Target, an RlpA-like double-psi beta-barrel protein from Armillaria: MVSLKHYALSVALLSAVMINAFTGPSTFYTPYGFVPGACGVIAESDGVSLSISLYDSSAHCGESIQVQYNGRTITVKVADECTSCAANGIELAADAFQQLDSLNKGIIPVTWNYV

Starting binder, a nanobody numbered sequentially along its chain: EVQLVESGGGLVQAGDSLRLSCTASGRIVSRADIAWFRQAPGKEREFVSVINAKYGLTDYADSVRGRFSISADSAKNTVYLQMNSLKPEDTAVYYCAVDRTGRGIYFRREEDVYHWGQGTQVTVSS

Predicted complex (target, then binder):
């Protein structure tokens, strides 16, 4: 008689981790500012700024995110808060944005997750 | 230290052209957002045009679009404003400005300015 305990344990182990992705708009910034951002660093060419709610009082400063758009994926580092962004919006450095689409788009829909 | 020096202002007639120059210290023109603002007598300073030469981005206020053209020579660390079809209402002190926060083509507000040039007077008589 096959034990239901073994079957249940196997199913539980296979259902371990769900990775939540964020979805929202991305704009861009030009990364030669003269004033450190909210994370205490001057934003660089591989940086990203998070909306106020996503920034969460510096909770994610220095963390990396993977950003996905139309089959392309880039990795960027949280460097600043974006006070002009939509609630789930981000602002990519222009060099990073260009890896996903033309700056002429101005705004693109992206999916991202922390890595 | 950031320095911006405007030149090329003067007295011209309506319909004339004039080219302003803004020469910057360091390698600012090849990296930063550089804008022209202007202040007419009795008015607040207003945005005219912006360039980021690194990314090939330009924009203009509606009042000058089609008449003014902004360009950069990164080797000379200089930004130009070519002003064509000048009107008396273009009379103002023209200021060069560098962006504080990397707003790109969204650099339009005085509070976003890190450093101002001294200004150059443009007077257009009818």
């Amino acid at each position: 008689m096959v034990s239901l305990k073994h079957y249940a344990l196997s199913v539980a182990l296979l259902s371990a981790v769900m990775i939540n992705a964020f979805t929202g708009p991305s704009t861009f910034y030009t990364p030669y500012g003269f004033v450190p951002g909210a994370c205490g660093v001057i934003a660089e060419s591989d940086g990203v700024s998070l909306s106020i709610s996503l920034y969460d009082s510096s909770a994610h400063c220095g963390e990396s995110i993977q950003v996905q758009y139309n089959g392309r994926t880039i990795t960027v580092k949280v460097a600043d808060e974006c006070t002009s962004c939509a609630a789930n919006g981000i602002e990519l450095a222009a060099d990073a944005f260009q890896q996903l689409d033309s700056l002429n788009k101005g705004i693109i829909p992206v999916t991202w997750n922390y890595v | 230290e950031v320095q911006l020096v405007e030149s090329g202002g003067g007295l011209v007639q309506a319909g004339d052209s004039l080219r302003l120059s803004c020469t910057a210290s360091g390698r600012i023109v090849s990296r930063a957002d550089i804008a022209w603002f202007r202040q007419a007598p009795g008015k607040e300073r207003e945005f005219v045009s912006v360039i980021n030469a690194k990314y090939g981005l330009t924009d203009y206020a509606d009042s000058v679009r089609g008449r003014f053209s902004i360009s950069a020579d990164s080797a000379k660390n200089t930004v130009y404003l070519q002003m064509n079809s000048l009107k008396p209402e273009d009379t103002a002190v023209y200021y060069c400005a560098v962006d504080r926060t990397g707003r790109g083509i969204y650099f339009r507000r005085e509070e976003d300015v890190y450093h101002w040039g001294q200004g150059t007077q443009v007077t257009v008589s009818s």

The site centers on a target loop running from T30 to P36, which includes the aromatic residues Y32 and F34. Nearby lie strand residues T27, F28 and E91, a second loop from D80 to C85, and helical residues A94, D95 and L103. The nanobody's CDR1 rests against the aromatic loop, CDR2 reaches the helical patch, and CDR3 hydrogen-bonds to the backbone at target T30 and F34.

All structures here are computed, and every effect on binding is a prediction drawn from them, not a measurement. Mutations are always in the binder. Each mutant is compared with the template, the best design so far, which at first is the starting nanobody.

## Mutant 1: R100Y+Y114F

Both positions are in CDR3. R100 makes a backbone-to-backbone hydrogen bond with target F34 and packs against target V35, while Y114 lies against target F34.

Predicted affinity decreases sharply, and the template is unchanged. The mutant has no reliable pose from which to read new contacts. A rigid ring may fit beside target V35 less well than arginine's flexible chain, but the loss of the Y114 hydroxyl could also matter.

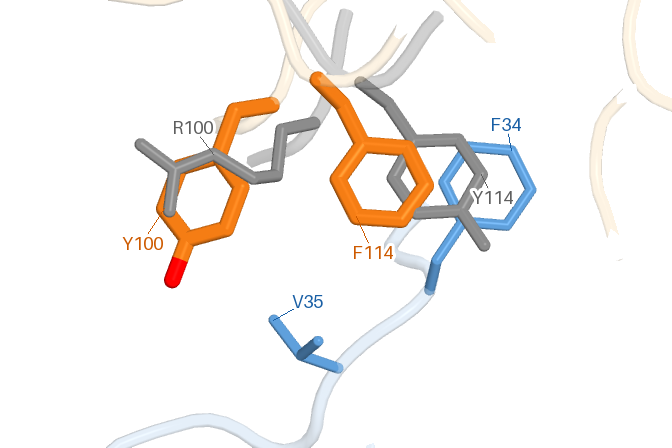
R100Y+Y114F near target F34 and V35, with old side chains in gray, new ones in orange and target residues in blue. These views use one predicted model apiece and draw its polar contacts as dashes; the text goes by what most predictions agree on, which may be fewer bonds.

## Mutant 2: A32W+Y106Q

A32 in CDR1 packs against target Y32. Y106 in CDR3 only grazes target F28 and G106.

The pair ranks far worse and is dropped. The model cannot place this binder with confidence. Tryptophan may be an awkward shape for the aromatic loop, or binder Y106 may matter more than its light contacts suggest.

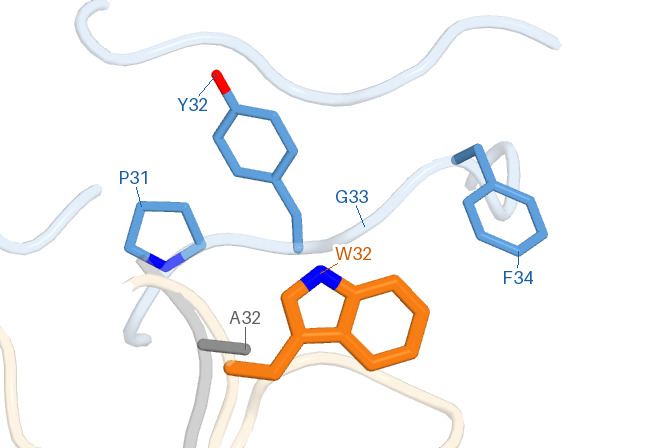
A32W beside target P31, Y32, G33 and F34.

## Mutant 3: G102S+Y114L

G102 in CDR3 hydrogen-bonds through its backbone to target T30, including a bond to that residue's own backbone. Y114 contacts target F34.

These mutations are expected to reduce affinity, so neither is kept. No dependable binding mode emerges. Glycine permits close approach and unusual backbone angles, which even serine might hinder. Leucine also removes an aromatic partner from target F34.

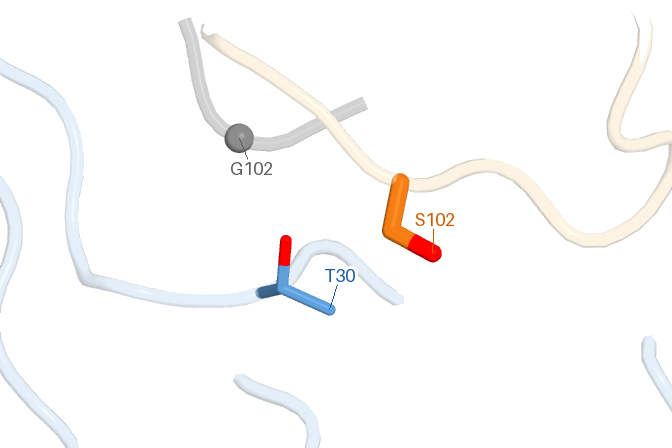
G102S near target T30, with the mutant overlaid on the template's pose.

## Mutant 4: S30D+A32S

Within CDR1, S30 has no lasting contact with the target, and A32 touches the ring of target Y32.

The combination is predicted to destabilize the complex severely and is discarded. Its pose is uncertain. Both mutations add polarity near an aromatic surface, where shedding water may cost more than it returns, though their effects cannot be separated.

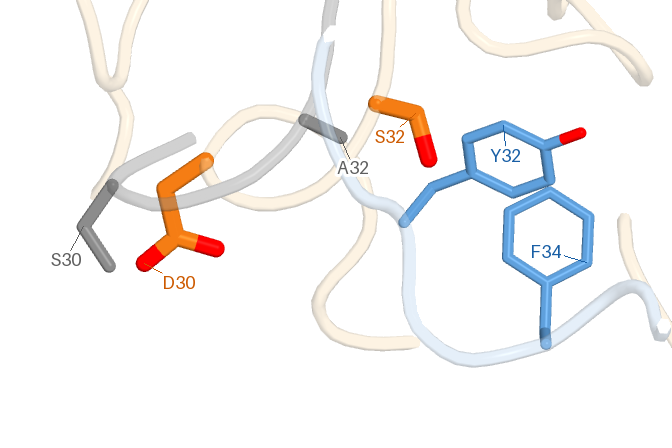
S30D+A32S near target Y32 and F34.

## Mutant 5: R31Y+L57H

R31 in CDR1 lies against target Y32. L57 in CDR2 packs against target F28 and L103.

A large decrease in predicted affinity follows, and the template stands. The new side chains cannot be located reliably. Leucine suits its two hydrophobic partners, so the more polar histidine is a plausible liability. Arginine can also interact favorably with an aromatic face, and tyrosine may not replace that contact.

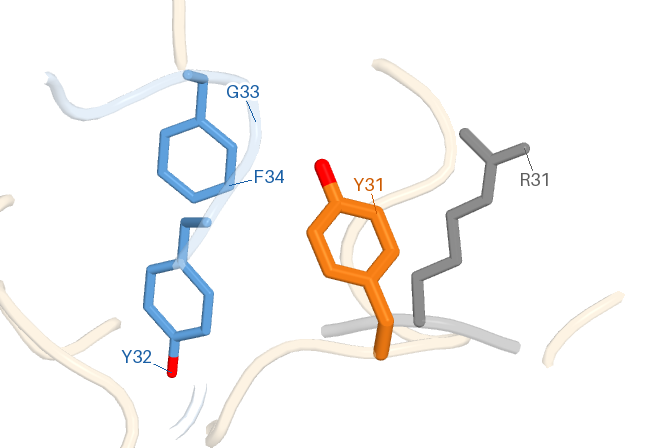
R31Y beside target Y32, G33 and F34.

## Mutant 6: D33Q+Y114F

D33 in CDR1 hydrogen-bonds to target T30, and Y114 packs against target F34.

This mutant ranks much worse and is set aside. Again, no convincing pose is found. Glutamine is longer than aspartate and uncharged, which could disrupt the bond to target T30. However, Y114F has now appeared in two strongly unfavorable mutants, so this seemingly mild change may share the blame.

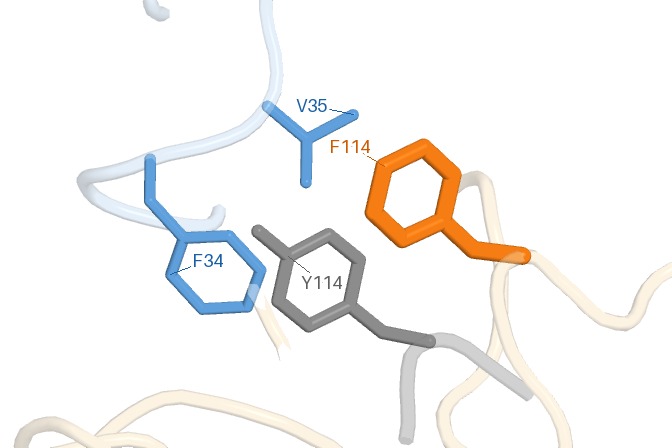
Y114F next to target F34 and V35.

## Mutant 7: R31Y+A32G+G102K

R31 and A32 both pack against target Y32, while the backbone of G102 bonds to target T30.

Predicted affinity decreases, and none of the three is retained. The model does not settle on a placement. A32G removes a contacting methyl group and R31Y alters the neighboring contact. Lysine at binder position 102 may also crowd a close backbone pairing.

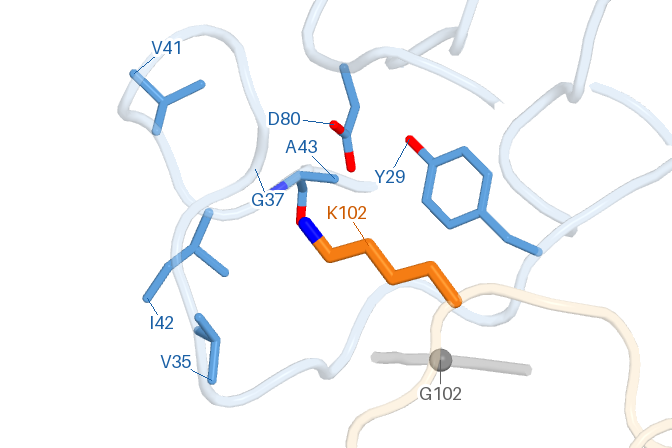
G102K, overlaid on the template's pose, among target residues including Y29, V35, V41 and D80.

## Mutant 8: R31N+K54E+Y106H

R31 contacts target Y32, K54 in CDR2 forms a salt bridge with target D95, and Y106 brushes target F28 and G106.

Together they are expected to reduce affinity, leaving the template as it is. The resulting pose is too uncertain to interpret. K54E would put a negative charge near target D95, a likely source of repulsion, and the short asparagine may cover less of target Y32.

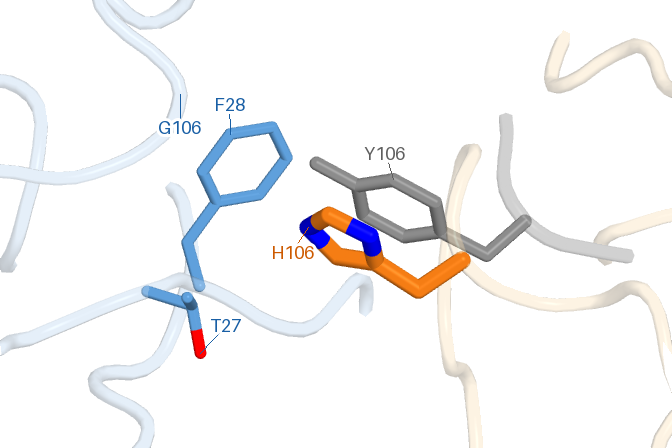
Y106H near target T27, F28 and G106.

## Mutant 9: T101Y+G104Y+I105K

All three positions are in CDR3. T101 and I105 make no steady contact with the target, and G104 hydrogen-bonds to target T30 through its backbone.

This set is predicted to stabilize the complex and becomes the template. Y101 packs against target V35. Y104 keeps the backbone bond and adds packing against target T30, while K105 lightly touches target T27 and I107. The unmutated binder Y106 now contacts target S84. The gain probably comes from covering more surface with side chains at positions that offered little before, although no single mutation can be credited.

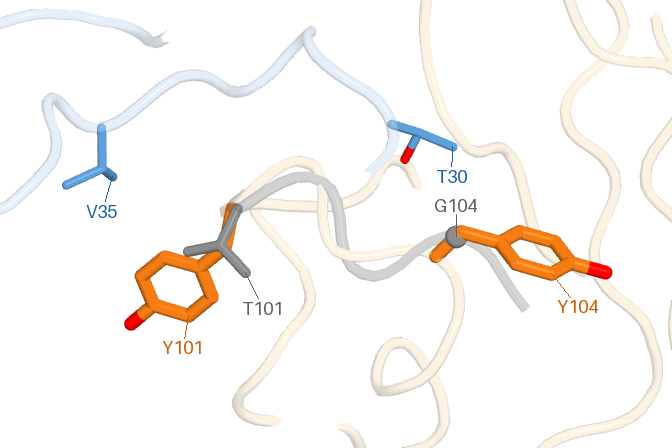
T101Y+G104Y with target T30 and V35.

## Mutant 10: R27W+V29L

R27 and V29 sit in CDR1, and neither holds a consistent contact with the target.

Predicted affinity increases, and both mutations are carried forward. W27 packs against target F34, whereas L29 still makes no steady contact. Elsewhere, binder I28 reaches target F34, D33 adds packing against target T30, and K54 hydrogen-bonds to target Y32. Binder A32 loses its contact with target Y32. These changes suggest that CDR1 settles differently, enclosing target F34 with more hydrophobic surface. Either mutation could drive that adjustment.

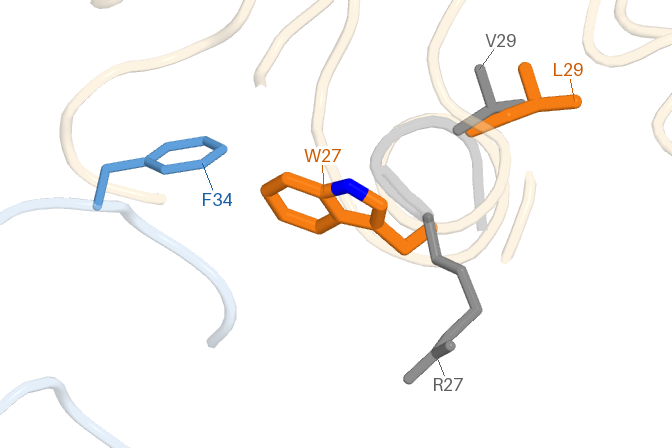
R27W+V29L with target F34.

## Mutant 11: Y55W+L57I

Y55 in CDR2 packs against target T30, P31, A94, D95 and L103, and hydrogen-bonds to target D95. Nearby, L57 contacts target F28 and L103.

The mutant is predicted to destabilize the complex greatly and is not adopted. It yields no trustworthy pose. Although both substitutions preserve the general chemistry, tryptophan is larger and lacks tyrosine's hydroxyl, and isoleucine branches closer to the backbone. This patch probably depends on shape as well as hydrophobicity.

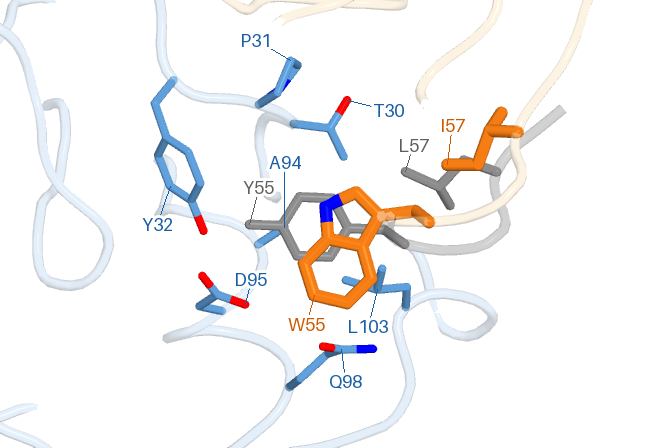
Y55W+L57I among target residues including T30, P31, A94, D95 and L103.

## Mutant 12: A32H+D99E

In the current template, A32 has no steady contact with the target. D99 in CDR3 only skims target F34.

The pair is expected to enhance affinity and becomes the new template. H32 packs against target F34, which E99 still touches only lightly. Binder R103 gains a hydrogen bond to the backbone of target E81, Y104 packs against target F28, and K105 against target T27. In exchange, K54 loses its contacts with target Y32, and Y104 its backbone bond to target T30.

Histidine may supply a ring of suitable size for target F34, with the CDR3 adjustments also contributing. Tryptophan, serine and glycine were tried at this position on a different template and with other partners, so the comparison is only suggestive.

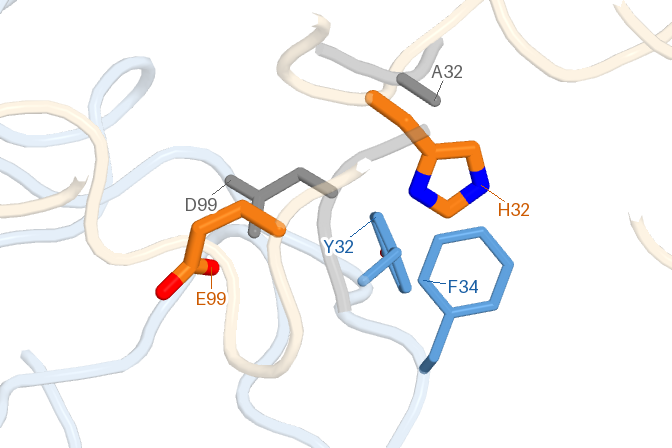
A32H+D99E near target Y32 and F34.

## Mutant 13: R31I+D33H+G102L

R31 packs against target Y32. D33 and G102 both hydrogen-bond to target T30, and D33 also packs against it.

Predicted affinity decreases steeply, so the template is retained. The binder can no longer be positioned confidently. Altering two partners of target T30 at once probably disturbs the center of the interface. Serine, lysine and leucine at binder position 102 have all appeared in worse mutants, consistent with a need for glycine, though none was tested alone.

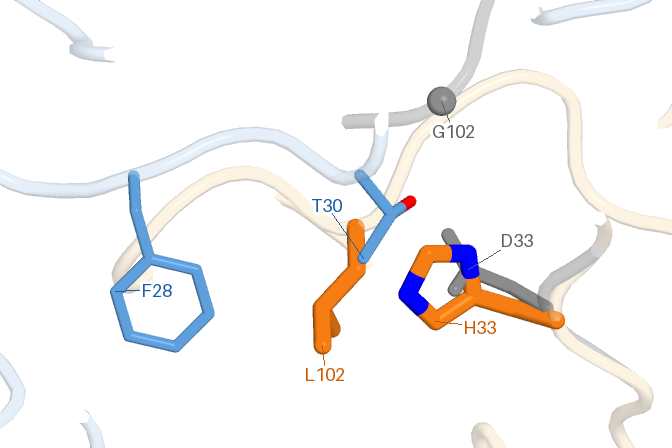
D33H+G102L near target F28 and T30, with the mutant overlaid on the template's pose.

## Mutant 14: D33S+A53P

D33 hydrogen-bonds to and packs against target T30. A53 in CDR2 has no stable contact with the target.

This mutant ranks worse and is not kept. S33 makes only a glancing contact with target T30, and P53 gains no partner. Binder Y104 and K105 lose their packing against target F28 and T27, respectively. Serine is probably too short to replace aspartate's bond, while proline may strain CDR2.

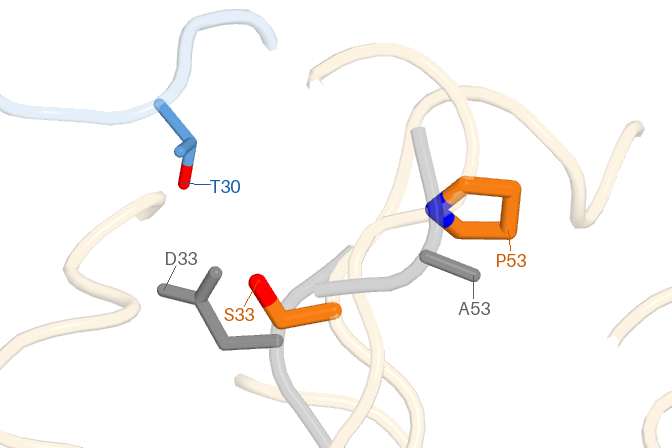
D33S+A53P with target T30.

## Mutant 15: A53P+Y106F

A53 makes no steady contact. Binder Y106, by this stage, packs against target C82, S84, C85 and E91.

The mutations are expected to reduce affinity substantially and are rejected. The pose shifts, and neither P53 nor F106 holds a contact. Binder V2 and I28 leave target F34, and R31 leaves target Y32. New contacts do not compensate: K54 forms a salt bridge with target D95, Y101 packs against target Y32, and Y104 pairs with the backbone of target F28. The Y106 hydroxyl may suit its partly polar surroundings, but A53P is present in both this mutant and the previous one and could also be responsible.

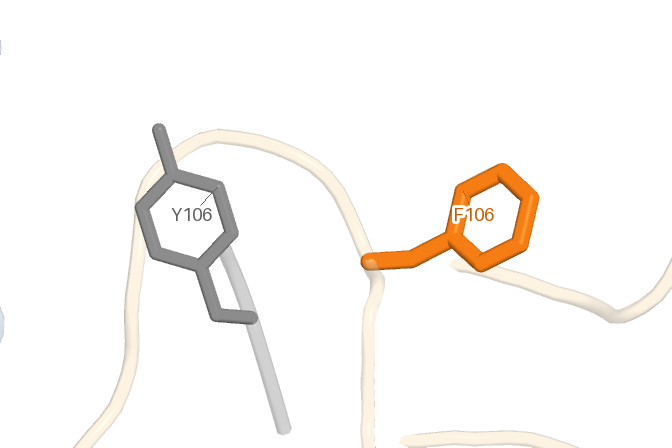
Y106F, with the template binder overlaid on the new pose and no target residue close enough to draw.

## What the target favors

The best design is mutant 12, which carries R27W+V29L+A32H+D99E+T101Y+G104Y+I105K. It ranks far better than the starting nanobody, and its interface is predicted with moderate confidence.

Final sequence: EVQLVESGGGLVQAGDSLRLSCTASGWILSRHDIAWFRQAPGKEREFVSVINAKYGLTDYADSVRGRFSISADSAKNTVYLQMNSLKPEDTAVYYCAVERYGRYKYFRREEDVYHWGQGTQVTVSS

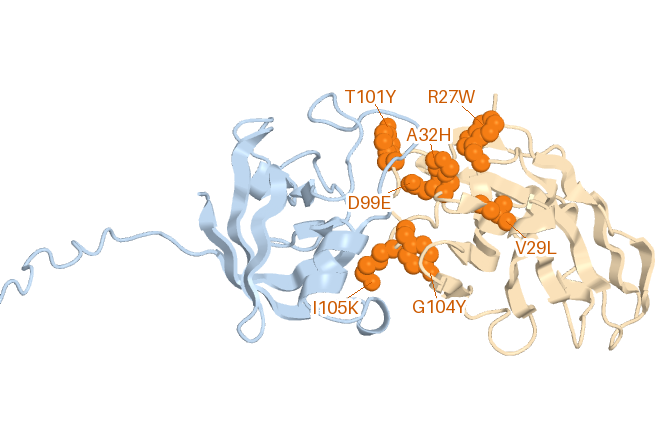
The whole final complex, with the target in pale blue, the binder in pale orange and side chains that differ from the start as orange spheres.

The predictions favor hydrophobic and aromatic cover for the target's F34 and V35. Binder V2, I28, H32, V98 and Y114 surround F34, and R100, Y101 and Y114 meet V35. W27 is not a steady contact in the final model, so its role is less certain. Binder R31 covers target Y32.

Hydrogen bonds hold the middle of the interface, with binder D33 and G102 bonding to target T30 and the R100 backbone to target F34 and V35. The helical patch appears to prefer tyrosine at binder position 55 and leucine at 57. Along CDR3, the models favor Y104 against target F28 and T30, the long K105 against target T27 and I107, a positive R103 by target D80, and Y106 against the target's C82 to C85 stretch.

The predictions argue against a side chain at binder position 102, proline at 53, and replacing R31, D33, Y55, L57, Y106 or Y114, even conservatively. Because every mutant combines mutations, these cautions are inferences. The predicted gains come from adding larger side chains, often aromatic, at positions with little side-chain contact, while leaving the central anchors in place.